Side-chain swaps in a minibinder against a bacterial FMN reductase

The target was a bacterial FMN reductase, or possibly one domain of it: MQGFHVVGLGGTLRPTSTTSRLLTAALDRAAAAGARTTLLTGEAIDFPNFDPEASVPNARVDHFVATIRSADAILIGSPGYHGTLSGLVKNALDHVEMTHGDARVYFDGVPVGLVATAAGWQAAVTTLQALRGIVHALRGWPTPIGIAVNSAGGGDVVAEAAPQIDLMMGQIARFLRN

The starting design was a 67-residue minibinder: MSREEVIEWMEEDIEYLKRQFMAGLEEALDKGDFDDAEEVYRFYEYQMEQVAESWLRFFELRRRRRR

Predicted complex (target, then binder):
């Protein structure tokens, strides 16, 4: 991935969350392949509610939008809450609307790797499904394989997800080379 | 991008999903947990659908670049 910028976004307000650790593990694969990486998590995505009718200066939003504009590939990770992705991550994604007038609108032509974590397989899968719908609406290409993690199990779920992370990051690399 | 490369990518995705499905199914059957076996099947069905969707989007994106 030499010469590419891979941007991860999501997680929770806690830097030690399973979702944030999974995003970091995936970004480490990109970095080992020669990519520049950026992780937008916690306070970096903690914005006021998106308002399409108001344009209020916000340094965190400006940084987020600028980082999205520079991304060659995107990773999105969210915990599953109440049948879908978190409000924190959804609100951050709503701010991608700020790029509606760009030459590259939203995620158009951008490969997107998705990570969903939840207590229970069905909750993790449902969250992954919601994320894919958002990526399609933002004109991105979701990788064929996304990562759904059941965080209720014992053991090191990040280590257990390594084969899935390797496969997903390989699909991003193939997209970028072709 | 060659036709053979696309076929190889599809084969890798299918083989990955088959392994995940068989591993999950074996675990559920060893426990005698048929509700869990049904969840394993629904997860596999979902993943196969998403692999197909992503390949169709990939062809759409490449068709648009050629125009």
């Amino acid at each position: 991935m030499q010469g590419f910028h891979v941007v991860g976004l999501g997680g929770t307000l806690r830097p030690t969350s399973t979702t944030s650790r999974l995003l970091t593990a995936a970004l480490d694969r990109a970095a080992a392949a020669g990519a520049r990486t950026t992780l937008l998590t916690g306070e970096a995505i903690d914005f006021p509610n998106f308002d399409p009718e108001a344009s209020v200066p916000n340094a965190r939003v400006d940084h987020f939008v600028a980082t999205i504009r520079s991304a060659d590939a995107i990773l999105i990770g969210s915990p599953g809450y109440h049948g879908t992705l978190s409000g924190l991550v959804k609100n951050a994604l709503d701010h991608v609307e700020m790029t509606h007038g760009d030459a590259r609108v939203y995620f158009d032509g951008v490969p997107v790797g998705l990570v969903a974590t939840a207590a229970g397989w069905q909750a993790a899968v449902t969250t992954l499904q919601a994320l894919r719908g958002i990526v399609h609406a933002l004109r991105g290409w979701p990788t064929p394989i996304g990562i759904a993690v059941n965080s209720a199990g014992g053991g090191d779920v990040v280590a257990e997800a390594a084969p899935q992370i390797d496969l997903m990051m390989g699909q991003i690399a193939r997209f970028l080379r072709n | 991008m060659s036709r053979e490369e696309v076929i190889e990518w599809m084969e890798e995705d299918i083989e990955y999903l088959k392994r995940q499905f068989m591993a999950g199914l074996e675990e559920a059957l060893d426990k005698g947990d048929f509700d869990d076996a049904e969840e394993v099947y629904r997860f596999y069905e979902y993943q196969m659908e998403q692999v197909a969707e992503s390949w169709l989007r990939f062809f759409e994106l490449r068709r648009r670049r050629r125009r």

The site ran from the target's helical stretch around V125, R132 and H136, across the W141–I145 loop, to the L167–F175 helix and the terminal N178. The binder's second helix spanned most of this surface, while its first met I145 and the residues from L167 onward. All structures were predictions, and effects on binding were computed from them, not measured. Each variant carried swaps in the binder and was compared with the best design so far, the incumbent.

1. R62H was predicted to weaken binding severely. In the binder's second helix, R62 had hydrogen-bonded to the target backbone at F175 and N178; with histidine, the complex could not be modelled reliably. The shorter, mostly neutral side chain probably could not replace arginine's reach and hydrogen-bond donors.

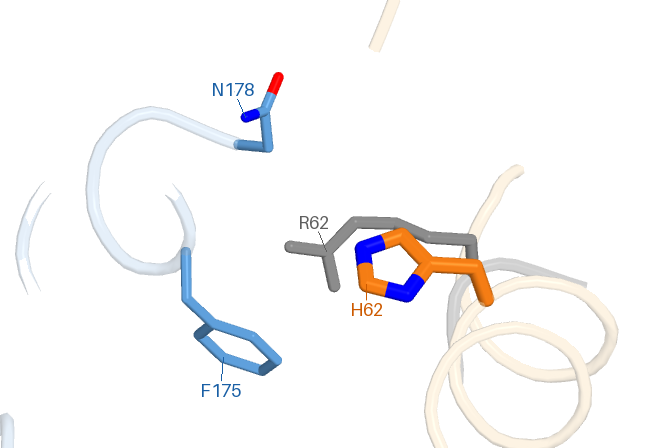
R62H near target F175 and N178, with the old side chain gray, the new one orange and target residues blue. Dashes in these pictures mark polar contacts in a single prediction; the description keeps to bonds found in a majority of the models.

2. Q47L with F58M ranked worse. In the second helix, Q47 had only grazed target G146, whereas F58 had rested against target W141 and F175. Losing a ring from that aromatic patch was a plausible cost, but the variant's placement was uncertain and neither swap could be singled out.

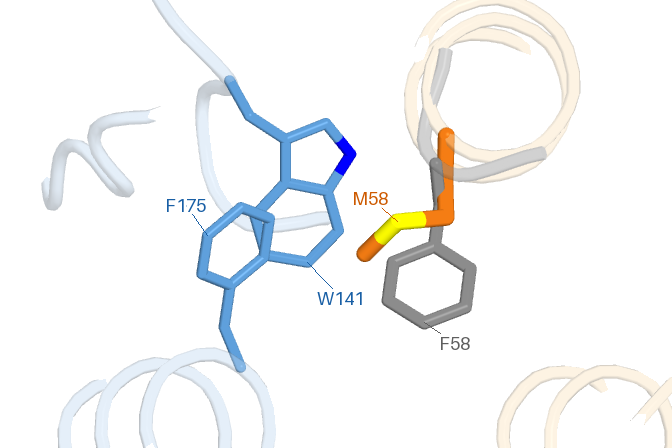
F58M beside target W141 and F175.

3. Q50A was predicted to strengthen binding, and this variant became the incumbent. Midway along the second helix, alanine gave up the glutamine's side-chain hydrogen bond to target R132 but kept the backbone bond and the packing. Binder Y46 now also leaned on R132, and binder R62 on target F175. The glutamine's bond was evidently dispensable, and its removal may have let neighbours settle better.

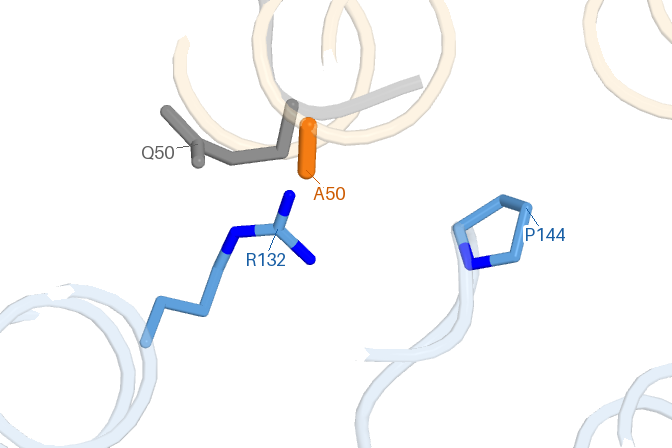
Q50A with target R132 and P144.

4. F43A was predicted to impair binding. The second-helix phenylalanine had covered target V125 and A148, while alanine merely brushed Q122 and V125, probably leaving nonpolar surface exposed. Binder Y46 also lost contact with target R132, and binder W55 with target W141.

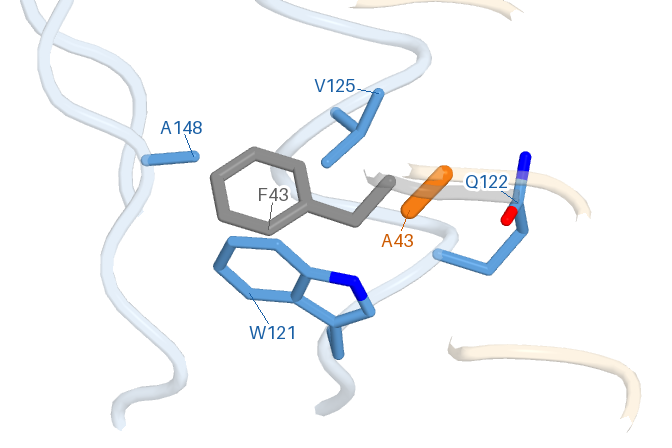
F43A with target W121, Q122, V125 and A148.

5. W9K together with R62M ranked far worse, and no dependable binding mode emerged. W9, in the first helix, had lain against target R174 and N178, and R62 had gripped F175 and N178. Both swaps thus altered contacts with the end of the target chain, and this variant alone could not divide the blame.

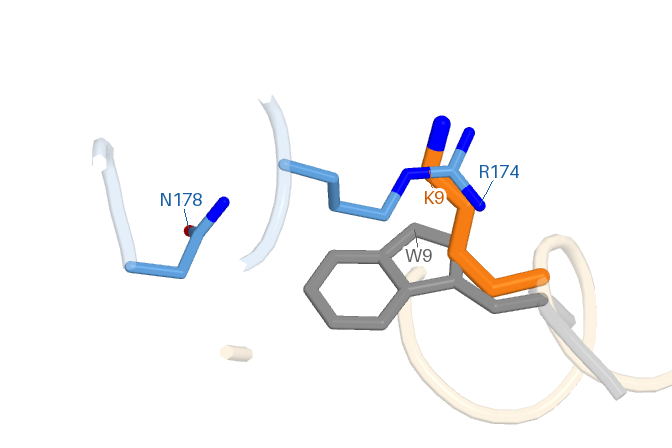
W9K laid onto the earlier design's pose, near target R174 and N178.

6. On its own, R62M was predicted to destabilize the complex. Methionine is long but lacks arginine's donor groups, and it kept no lasting contact with the target where arginine had bonded to F175 and N178. The loss was milder than in variant 5, suggesting that W9K had added damage there.

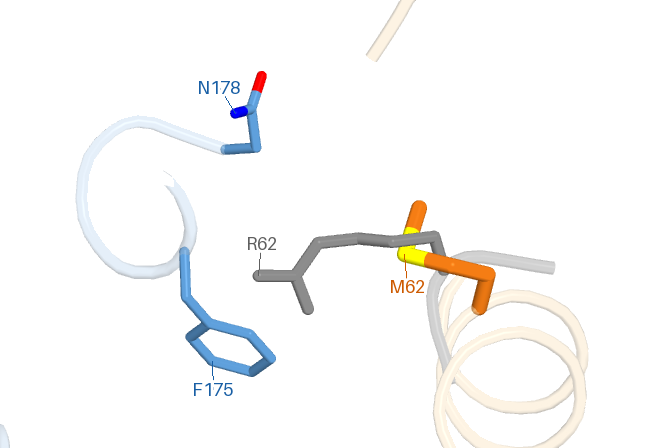
R62M beside target F175 and N178.

7. Pairing W9K with R64K was predicted to be highly damaging. K9 still touched target R174, but set one positive charge beside another, and binder E12 lost its salt bridge to that arginine. Late in the second helix, K64 failed to maintain R64's salt bridge to target D108 despite keeping the charge. Both changes may have contributed.

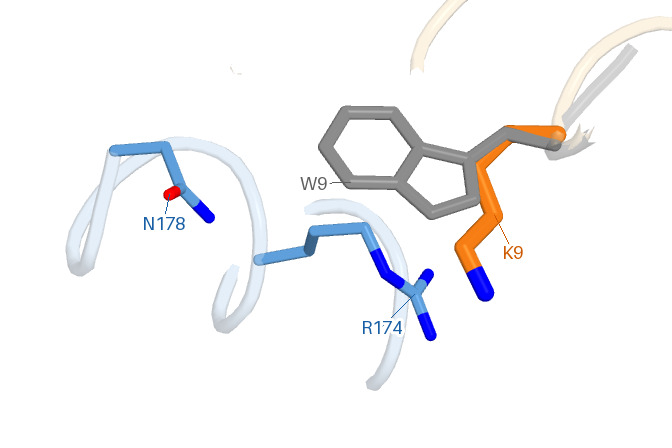
W9K next to target R174 and N178.

8. D13Y with Q47G was predicted to impair binding greatly. D13, in the first helix, had hydrogen-bonded to target Q171, and Q47 had lightly touched G146. Tyrosine may have crowded the first site and glycine may have loosened the second helix, but without a trustworthy model of the complex both ideas remained conjecture.

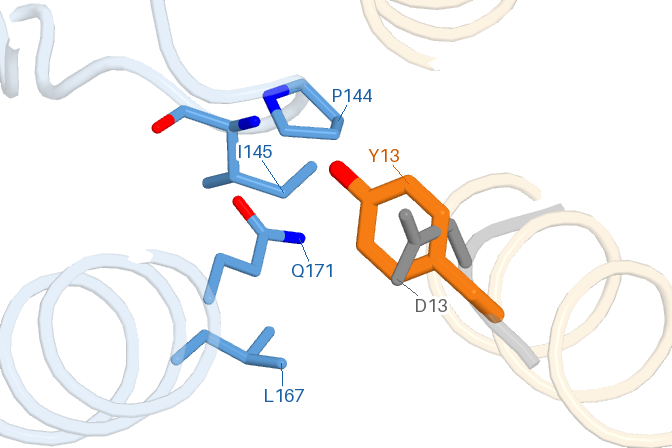
D13Y laid onto the earlier design's pose, with target P144, I145, L167 and Q171.

9. F43I combined with R64M ranked worse. Isoleucine packed against target W121 and V125 instead of V125 and A148, and binder Y46 lost its contacts with target L128 and R132. Uncharged M64 gave up the salt bridge to target D108. Poorer nonpolar packing, the missing ion pair or both could have been responsible.

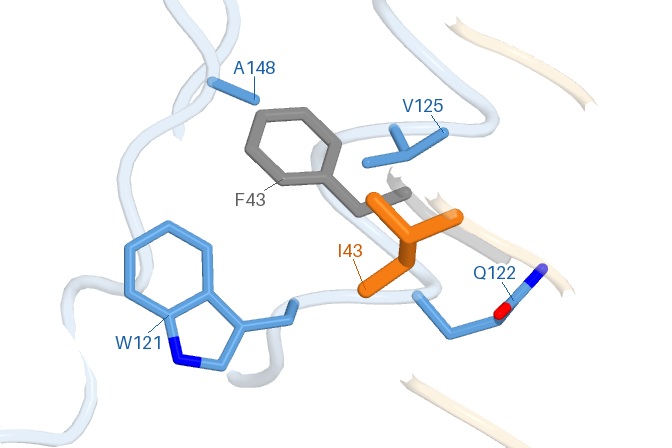
F43I with target W121, Q122, V125 and A148.

10. A50W was predicted to be tolerated, ranking about level with the incumbent, which stayed. Tryptophan kept the backbone bond to target R132, spread over V125, L128 and Q129, and hydrogen-bonded to Q129. Meanwhile binder Y46 lost target L128 and binder E39 lost target W121, which may have offset the gain. Position 50 apparently had room for a large side chain without needing one.

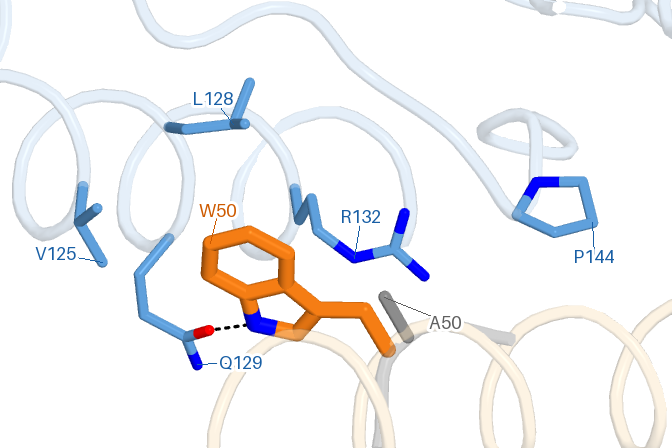
A50W with target V125, L128, Q129, R132 and P144.

11. F58Y with R62M was predicted to weaken binding. Tyrosine preserved the aromatic packing on target W141 and F175, while M62 again lost the arginine's hold on F175 and N178. Since R62M alone had fared similarly, it could account for the result, and the added hydroxyl brought no evident rescue.

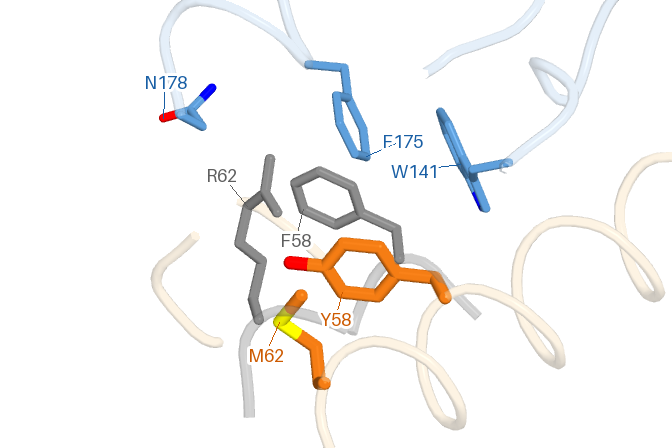
F58Y and R62M with target W141, F175 and N178.

12. S54Y was predicted to destabilize the complex markedly. From the second helix, S54 had hydrogen-bonded to target R132 and the backbone of P142, and through its own backbone to W141. Tyrosine still packed on W141 and P144 but made none of those bonds, and the backbone bond from binder A50 to R132 disappeared too. The ring was probably too bulky for this close, polar fit.

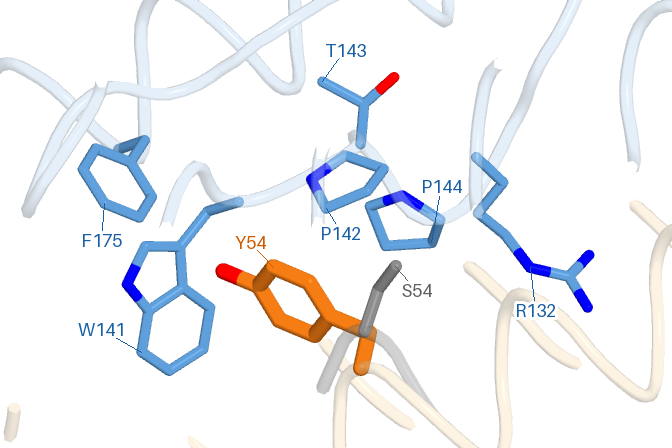
S54Y with target R132, W141, P142 and P144.

13. R65E ranked worse. Near the end of the second helix, R65 had hydrogen-bonded to the backbone of target N178, whereas glutamate found no steady partner. Replacing a positive donor with a negative acceptor probably suited the oxygens at the target's chain end poorly.

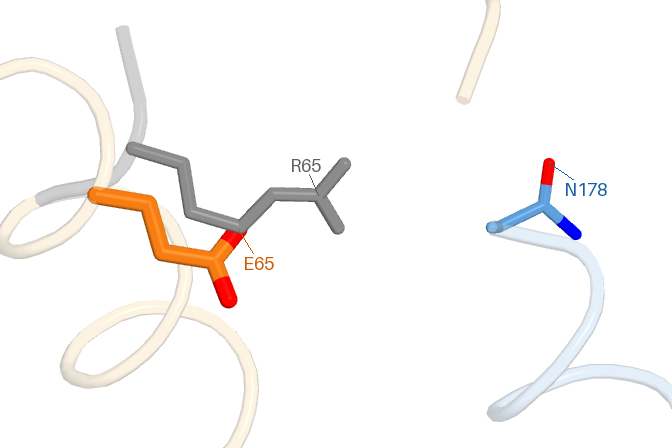
R65E near target N178.

14. R62I was predicted to be severely damaging. Isoleucine made no persistent target contact, forfeiting the hydrogen bonds and packing at F175 and N178, presumably because it was short and nonpolar. Binder W55 and E39 also lost target W141 and W121, respectively.

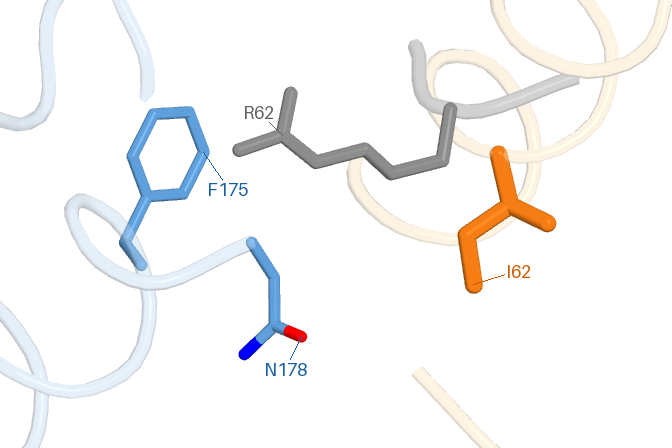
R62I beside target F175 and N178.

15. R62L was also predicted to impair binding, though less than isoleucine had. Leucine likewise failed to hold target F175 and N178, again pointing to a need for arginine's donors. The contacts did not explain the difference in severity, although leucine generally fits a helix better than β-branched isoleucine.

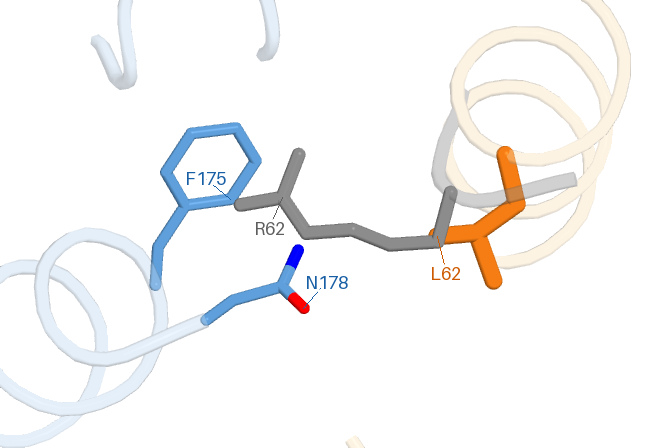
R62L beside target F175 and N178.

16. S54N ranked far worse. Serine had nestled against target W141 and P144 while bonding to R132 and P142; with asparagine, no convincing complex was obtained. Taken with S54Y, this suggested that polarity was not enough and that even modest extra bulk spoiled the fit.

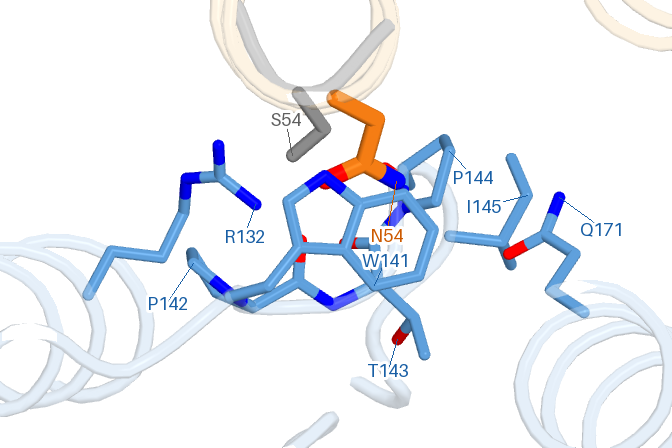
S54N laid onto the earlier design's pose, with target R132, W141, P142 and P144.

17. E15A with Y46W was predicted to improve binding, and both swaps entered the incumbent. Position 15, in the first helix, had no regular target contact before or after. In the second helix, W46 kept the tyrosine's packing on target L128, Q129 and R132 but not V125, and binder E39 lost target W121. The broader indole may have fitted better against R132, or alanine may have steadied the first helix; the contacts showed no clear gain, and neither swap was tried alone.

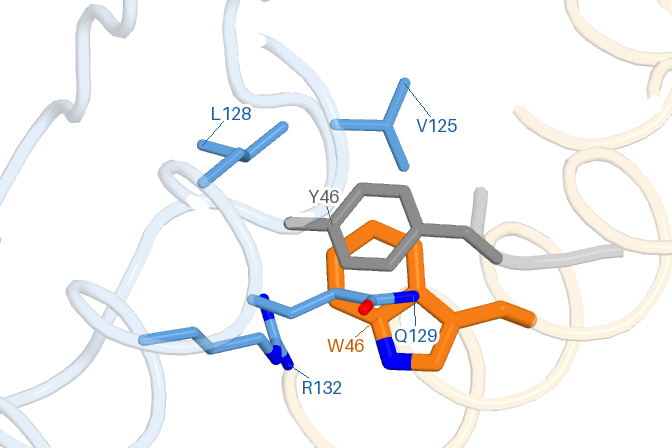
Y46W with target V125, L128, Q129 and R132.

The best design overall carried E15A, Y46W and Q50A, and ranked far better than the start, with a confidently predicted interface: MSREEVIEWMEEDIAYLKRQFMAGLEEALDKGDFDDAEEVYRFYEWQMEAVAESWLRFFELRRRRRR

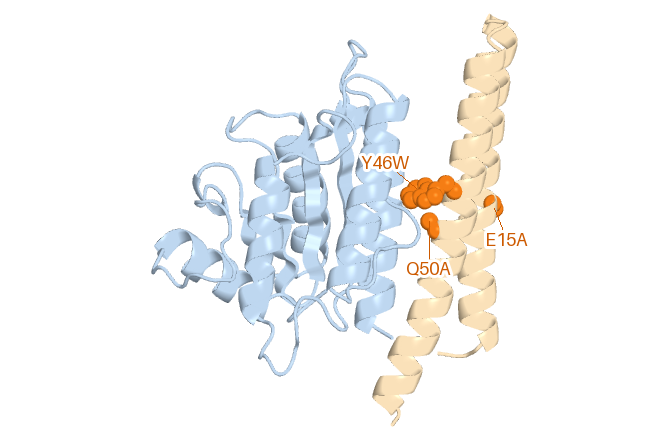
The final complex, with the target pale blue, the binder pale orange and the side chains that differ from the start as orange spheres.

Against this target, the predictions favored a binder helix with precise polar anchors set among aromatic residues. Binder position 54 wanted serine, small enough to bond with target R132 and the W141–P142 loop. Position 62 wanted arginine, reaching the target backbone at F175 and N178, and R65 was better than glutamate near that chain end. Phenylalanine was preferred at 43, over target V125. The best design set tryptophan at 46 against target L128, Q129 and R132, while position 50 did equally well with alanine or tryptophan.

Support was less direct for binder W9 beside target R174, D13 at Q171, F58 on W141 and F175, and R64 at D108, since these changed only in pairs. The salt bridges from binder E12 to R174 and E53 to R132 were present in the final model, but neither glutamate was swapped. The predictions argued against bulk at 54, histidine or aliphatic side chains at 62, alanine at 43, an acid at 65 and, probably, a positive charge at 9.